# Side-chain substitutions in a minibinder against an actinomycete RecA/RadA recombinase

A lone proline, set in a strand, stands out at this site on the RecA/RadA recombinase from Actinomycetes. The rest is largely loop, rich in glycine, threonine and serine. The binder is a 78-residue helical miniprotein.

Target sequence: MATNEVFRDADHLTLPVAEGVKSGAPVTVGSLVGVAITDRADDGTATVRLKGASLLPVTGGGITQVGTPVYITSAGALNITATDNTLFGYALATKSSGSAEIPVRIAQV

Starting binder: SMIMKFTNKVYAMMEKDPKMAKAEKEVDEIFAKITVASMRGNKKEIIRLIKELRKVVKKYDKKIARFIKRFLKMYANQ

Computed backbone of the complex, before any changes:
């Protein structure tokens, strides 16, 4: 048994998140990406799910293929532009150009 | 939502005007910020960003800019 274990499963972590984050929002914490499942608490943290898929608003250009990479901007928006953004996950549905709520699988590192 | 419908109408109109291809990156960036502001319930920020969007679009397509102005007037008065 490893005595240096902190959590046996790290799929949900309480992590610092930006001001204004509400339950359901995609977030980054350093290199980690996930979805807040609580609102930001008074101490500046939220419970973040780092696994699975969520129905999330994705903006910008159209998505024509399931599995298209989805990126998160520094402001917390999801789009399909890699430049200057962080890989967030993969689209599980297509969309027309514009904004749509689609299922997105959160990237595993 | 009212903001998502507005966003999609603007994108649909942009597809019909080749001049708007030059503005696509700026429009995408502003709508990304609008999406975040909408998720946070920040109406004042949404209004500020729609004003910024109109200024960008007006450089390329006056018809789309007029649509944005009409939406902004209706949205700000609620």
């Amino acid at each position: 048994m490893a005595t240096n274990e902190v959590f046996r499963d790290a799929d949900h972590l309480t992590l610092p998140v930006a001001e204004g984050v509400k339950s359901g929002a995609p977030v980054t914490v350093g290199s980690l990406v996930g979805v807040a499942i609580t609102d930001r608490a008074d101490d500046g943290t939220a419970t973040v799910r780092l696994k699975g898929a969520s129905l999330l608003p994705v903006t910008g250009g159209g998505i024509t293929q399931v599995g298209t990479p989805v990126y998160i901007t520094s402001a917390g928006a999801l789009n399909i532009t890699a430049t200057d953004n962080t890989l967030f996950g993969y689209a599980l549905a297509t969309k027309s150009s514009g904004s749509a709520e689609i299922p997105v699988r959160i990237a595993q590192v | 939502s009212m903001i998502m419908k507005f966003t999609n109408k603007v994108y649909a109109m942009m597809e019909k005007d080749p001049k708007m291809a030059k503005a696509e990156k700026e429009v995408d960036e502003i709508f990304a910020k609008i999406t975040v502001a909408s998720m946070r319930g920040n109406k004042k920020e949404i209004i500020r960003l729609i004003k910024e969007l109109r200024k960008v679009v007006k450089k390329y397509d006056k018809k789309i800019a007029r649509f944005i102005k009409r939406f902004l007037k209706m949205y700000a008065n609620q």

All structures are predictions, and every effect on binding is computed from them rather than measured. Each mutant is made from the baseline, the best design so far, and compared with it. Substitutions are always in the binder.

## 1. Positions 15 and 36

The first mutant changes glutamate 15 to aspartate in helix 1 and valine 36 to leucine in helix 2. The starting design has no reliable placement on the target, so neither residue has known contacts. Predicted binding is weaker. The mutant also lacks a defined position, leaving no contacts to explain the decline.

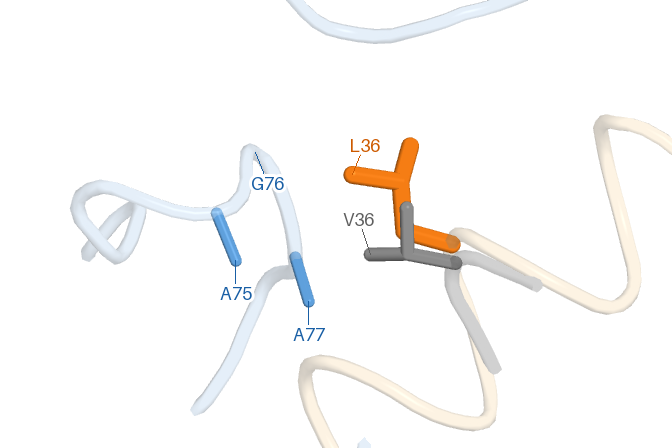
Valine 36 to leucine near target Ala75, Gly76 and Ala77, with the old side chain gray, the new one orange and target residues blue. Only one of the repeated predictions is pictured each time, with dashes for its possible hydrogen bonds; only those that persist from model to model count as bonds in the text.

## 2. Positions 7, 28, 38 and 39

The starting design, with its contacts undefined, receives threonine 7 to glutamate in helix 1, plus aspartate 28 to glutamate, serine 38 to asparagine and methionine 39 to glutamine in helix 2. Predicted binding is far stronger, and this mutant becomes the baseline.

The binder now docks convincingly. Glu7 hydrogen-bonds to target Thr59 and rests against Gly98 and Ser99. Glu28 lies against target Gly60 and hydrogen-bonds to Asn79 and Thr81. Gln39 only grazes target Lys22, Pro26 and Pro57, and Asn38 makes no lasting contact. Long carboxylate side chains plausibly suit these hydroxyl-rich loops, but no substitution can be credited alone.

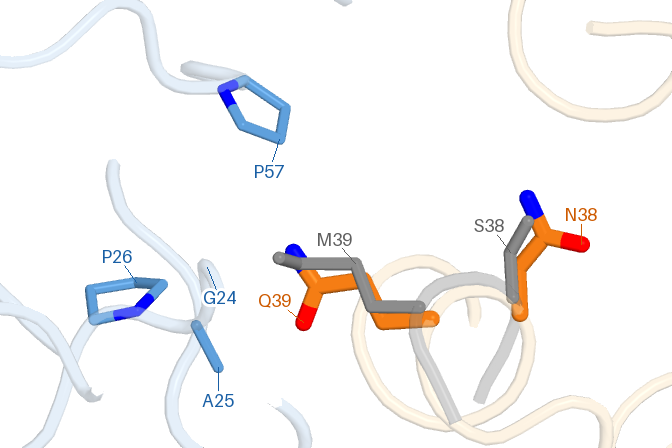
Methionine 39 to glutamine and serine 38 to asparagine, with target Gly24, Ala25, Pro26 and Pro57.

## 3. Positions 4 and 40

This mutant combines methionine 4 to glycine and arginine 40 to leucine. Met4, in helix 1, touches target Ser99 and Ala100, while Arg40, in helix 2, meets Gly20 and hydrogen-bonds to the Glu19 backbone. The calculation strongly disfavors the pair, and docking becomes uncertain. Glycine removes packing surface and leucine cannot hydrogen-bond through its side chain, so either could be responsible.

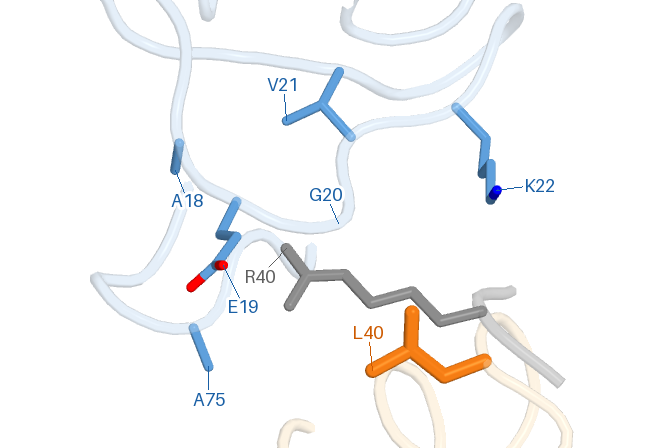
Arginine 40 to leucine beside target residues Ala18 to Lys22 and Ala75.

## 4. Position 40

Arginine 40 to glutamine replaces the side chain that engages target Glu19 and Gly20. Predicted affinity is essentially unchanged, and arginine stays. Gln40 keeps the Gly20 contact without the backbone hydrogen bond, and binder Glu15 loses its hydrogen bond to target Ser97. The positive charge therefore appears dispensable.

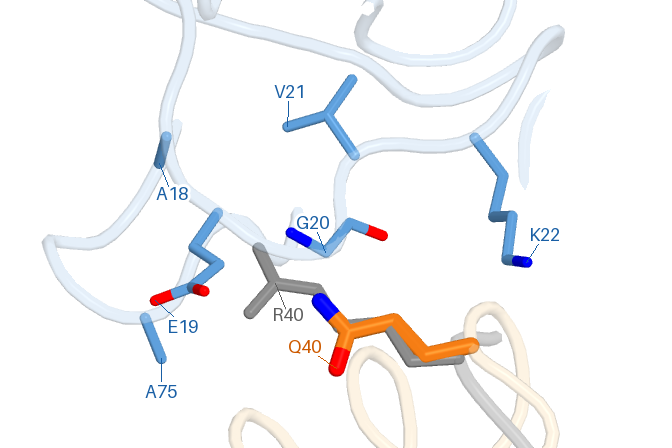
Arginine 40 to glutamine near target Glu19, Gly20 and Val21.

## 5. Position 11

Tyrosine 11 to serine alters a helix 1 residue whose ring covers target Gly60, Ser97 and Gly98. The substitution is predicted to destabilize the complex severely, and no dependable arrangement remains. Glycines leave backbone exposed for a flat ring to lie on, and serine is probably too small to span that surface.

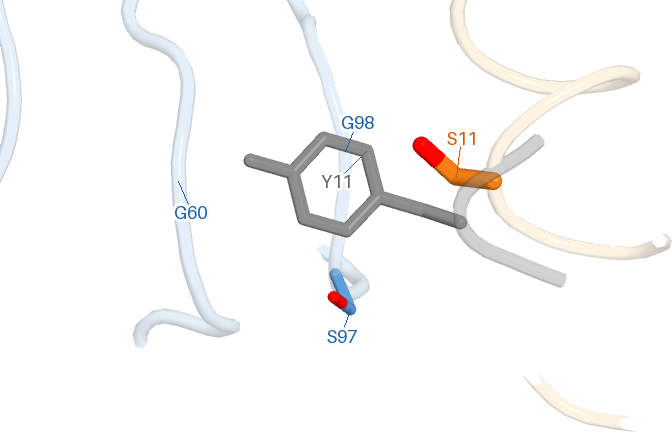
Tyrosine 11 to serine, with target Gly60, Ser97 and Gly98.

## 6. Positions 8, 28, 33 and 40

Here the substitutions are asparagine 8 to phenylalanine, glutamate 28 to tyrosine, lysine 33 to arginine and arginine 40 to glycine. Asn8 hydrogen-bonds to the target's Ser99 backbone, and Glu28 to its Asn79 and Thr81. Lys33 brushes target Ala75, and Arg40 engages Glu19 and Gly20.

The mutant underperforms badly in silico and cannot be placed with confidence. Several hydrogen-bonding side chains are replaced at once, so their effects cannot be separated.

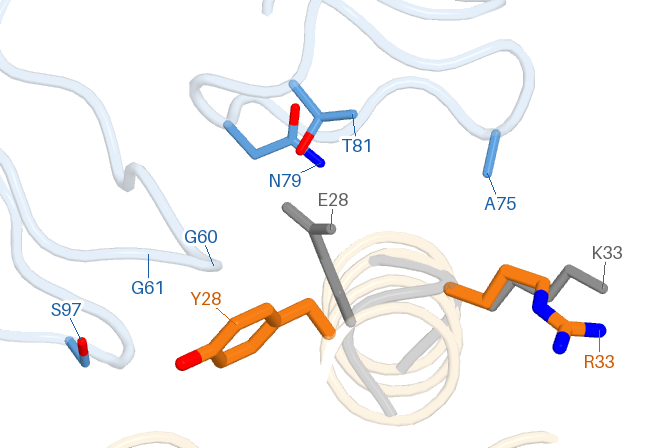
Glutamate 28 to tyrosine and lysine 33 to arginine, overlaid on the earlier design's pose, with target Gly60, Ala75, Asn79 and Thr81.

## 7. Position 40

Arginine 40 to methionine again changes the residue facing target Glu19 and Gly20. Predicted affinity is much lower, although Met40 still touches Gly20. The missing hydrogen bond is an insufficient explanation, since glutamine also lacks it. A polar tip may simply suit this loop better than a hydrophobic one.

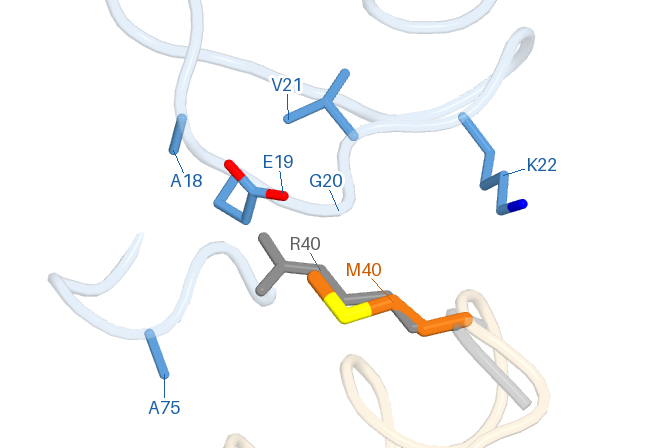
Arginine 40 to methionine near target Glu19, Gly20 and Val21.

## 8. Position 33

Lysine 33 to tryptophan modifies a helix 2 residue that scarcely reaches target Ala75. The substitution is disfavored by the calculation. Trp33 does settle against Ala75, so the contacts do not explain the result, and closer packing is no guarantee of a gain.

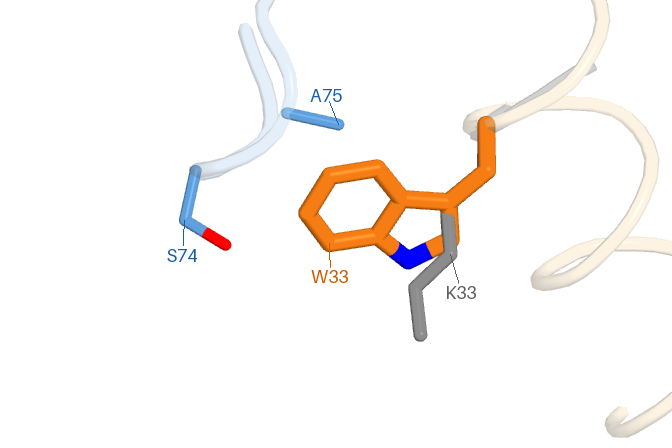
Lysine 33 to tryptophan beside target Ser74 and Ala75.

## 9. Position 28

Glutamate 28 to lysine reverses the charge of a residue that touches target Gly60 and hydrogen-bonds to Asn79 and Thr81. Predicted binding is weaker.

Lys28 retains only the Gly60 contact. Binder Met4 gains contact with target Glu101, but Tyr11, Glu15 and Thr35 part from target Gly60, Ser97 and Ala77, respectively. Lysine cannot accept hydrogen bonds as a carboxylate does, and their loss may shift the whole binder.

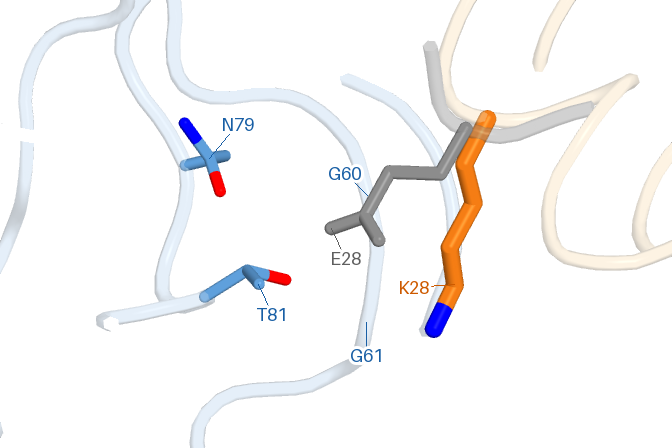
Glutamate 28 to lysine, with target Gly60, Gly61, Asn79 and Thr81.

## 10. Position 36

Valine 36 to isoleucine adds a methylene group to a side chain nestled against target Ala75, Gly76 and Ala77. Predicted affinity drops sharply, and the binder's placement becomes unreliable. The fit over these small residues is probably too close for extra bulk. The earlier leucine mutant is consistent with this, though it also carries another substitution.

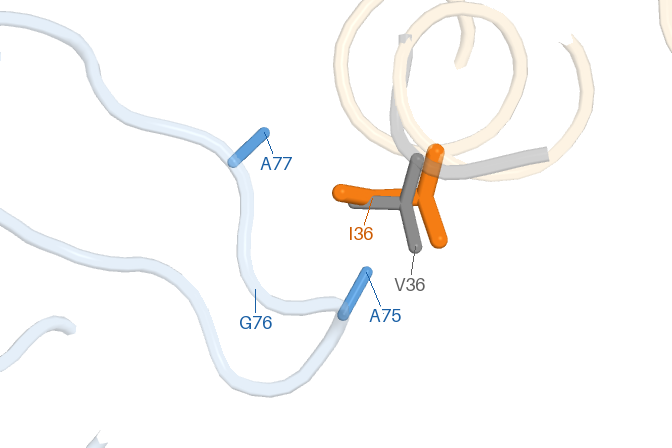
Valine 36 to isoleucine against target Ala75, Gly76 and Ala77.

## 11. Position 15

Glutamate 15 to aspartate, now alone, shortens the side chain that hydrogen-bonds to target Ser97. Predicted binding is about the same, and the baseline stands. Asp15 barely reaches Ser97, while binder Glu7 gains a hydrogen bond to the target's Gly60 backbone, which may compensate.

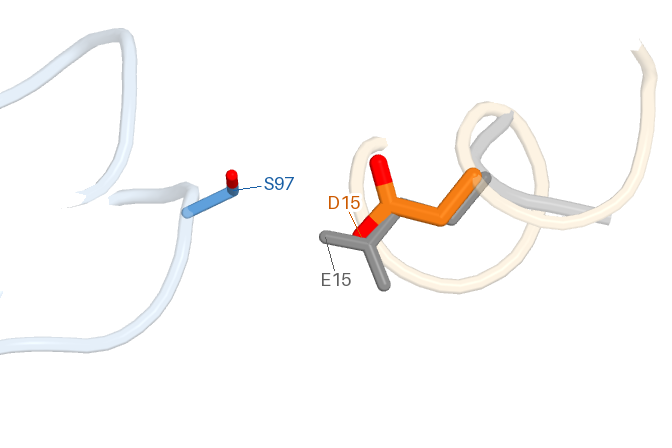
Glutamate 15 to aspartate beside target Ser97.

## 12. Position 28

Glutamate 28 to tyrosine is made by itself, at the residue contacting target Gly60, Asn79 and Thr81. The mutant underperforms by a wide margin in silico and has no credible docked position. Like lysine, tyrosine removes the carboxylate, and its rigid ring may also crowd the loops.

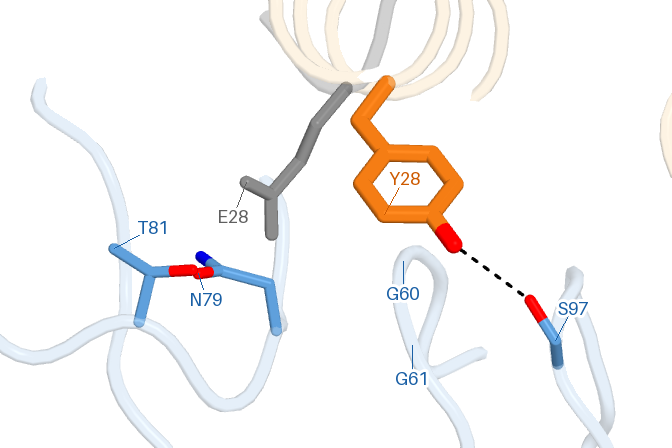
Glutamate 28 to tyrosine among target Gly60, Gly61, Asn79, Thr81 and Ser97.

## 13. Position 35

Threonine 35 to valine swaps a hydroxyl for a methyl group on a helix 2 residue touching target Ala77. Predicted affinity is higher, and the substitution joins the baseline. Val35 sits against target Thr59 instead, and binder Glu7 gains a hydrogen bond to Ser99. A nonpolar group of the same shape is probably easier to bury here.

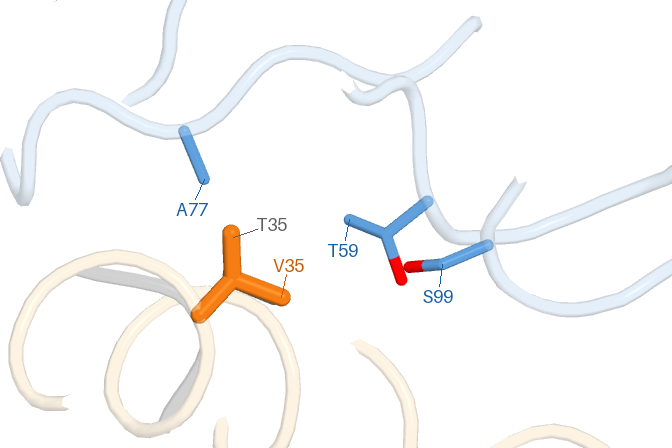
Threonine 35 to valine, with target Thr59, Ala77 and Ser99.

## 14. Position 7

Glutamate 7 to tyrosine replaces a residue that hydrogen-bonds to target Thr59 and Ser99, including the Ser99 backbone, and lies along Gly98. The complex is predicted to be greatly destabilized, with no trustworthy docking. A bulky phenol probably cannot reproduce the network that a compact carboxylate makes between these loops.

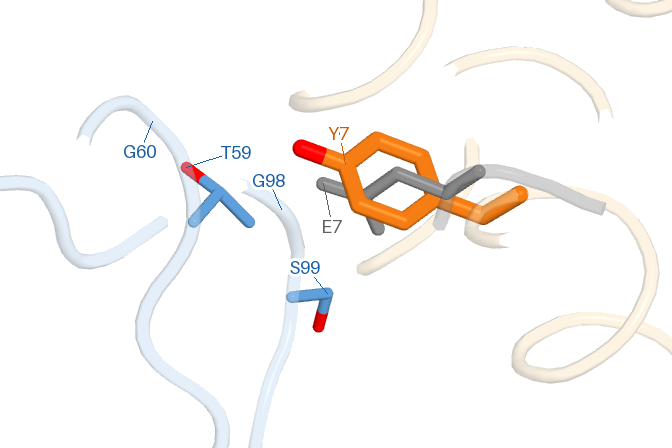
Glutamate 7 to tyrosine near target Thr59, Gly60, Gly98 and Ser99.

## 15. Position 67

Phenylalanine 67 to tyrosine adds a hydroxyl in helix 4, at a residue with no persistent target contact. The calculation is indifferent, and phenylalanine is retained. Tyr67 likewise stays clear of the target, which probably accounts for the neutral result.

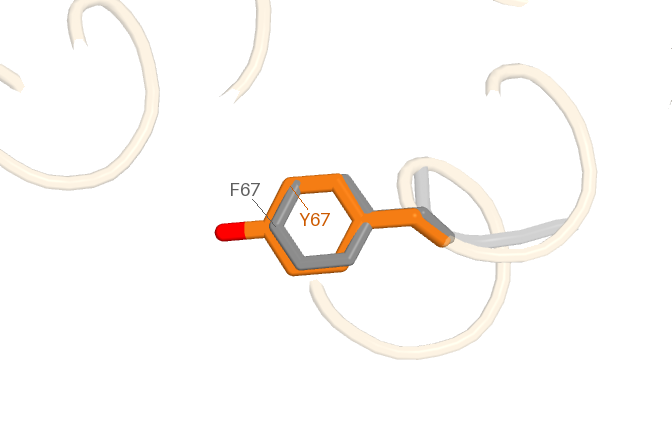
Phenylalanine 67 to tyrosine, with no target residue near enough to draw.

## 16. Positions 29 and 69

This mutant pairs glutamate 29 to aspartate in helix 2 with lysine 69 to glutamate in helix 4. Neither original residue consistently touches the target. The mutant outperforms the baseline in silico, and both substitutions are kept.

The new residues also lack steady contacts. However, binder Lys25 now lies against target Thr81 and Thr83 and forms a salt bridge with Asp84, while binder Glu28 loses its hydrogen bond to Asn79. The effect appears indirect, perhaps through repositioning of Lys25, and cannot be assigned to either substitution.

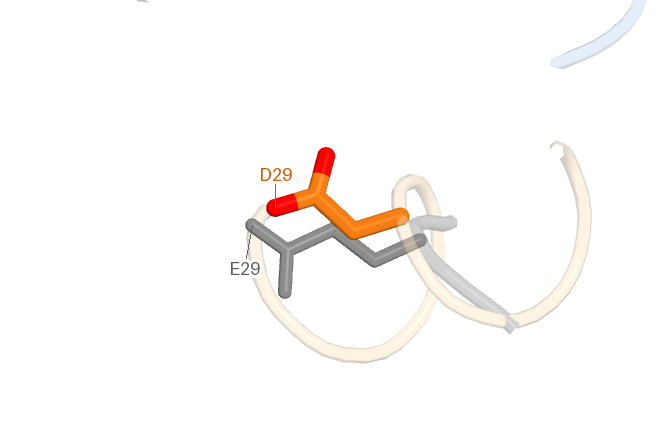
Glutamate 29 to aspartate, with no target residue near enough to draw.

## The best design and the target's preferences

Mutant 16 is the best design, carrying the substitutions from mutants 2, 13 and 16. Its interface is confidently modelled, and its predicted binding is far stronger than that of the starting design.

Final binder: SMIMKFENKVYAMMEKDPKMAKAEKEVEDIFAKIVVANQRGNKKEIIRLIKELRKVVKKYDKKIARFIERFLKMYANQ

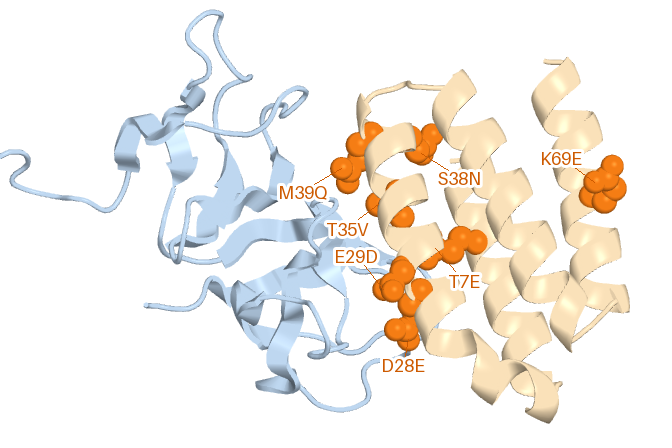
The final complex, with the target pale blue, the binder pale orange and side chains that differ from the start as orange spheres.

The predictions favor an interface carried by binder helices 1 and 2. In helix 1, they favor glutamate at position 7, bridging target Thr59 and Ser99, and an aromatic ring at 11, covering Gly60, Ser97 and Gly98. Binder Met4 and Asn8 also contact Ser99, though neither is tested alone, and position 15 accepts either acidic residue.

In helix 2, they favor glutamate at 28, facing target Thr81, and compact nonpolar residues close to the target's strands: valine at 35 against Thr59 and valine at 36 against Gly76 and Ala77. Position 40 suits a long polar side chain, arginine or glutamine, beside target Gly20. Binder Ala32 on target Thr73 and the salt bridge from binder Lys25 to target Asp84 complete the modelled interface, but are not varied directly.

The calculations argue against tyrosine at 7 or 28, lysine at 28, serine at 11, tryptophan at 33, extra bulk at 36 and a hydrophobic residue at 40.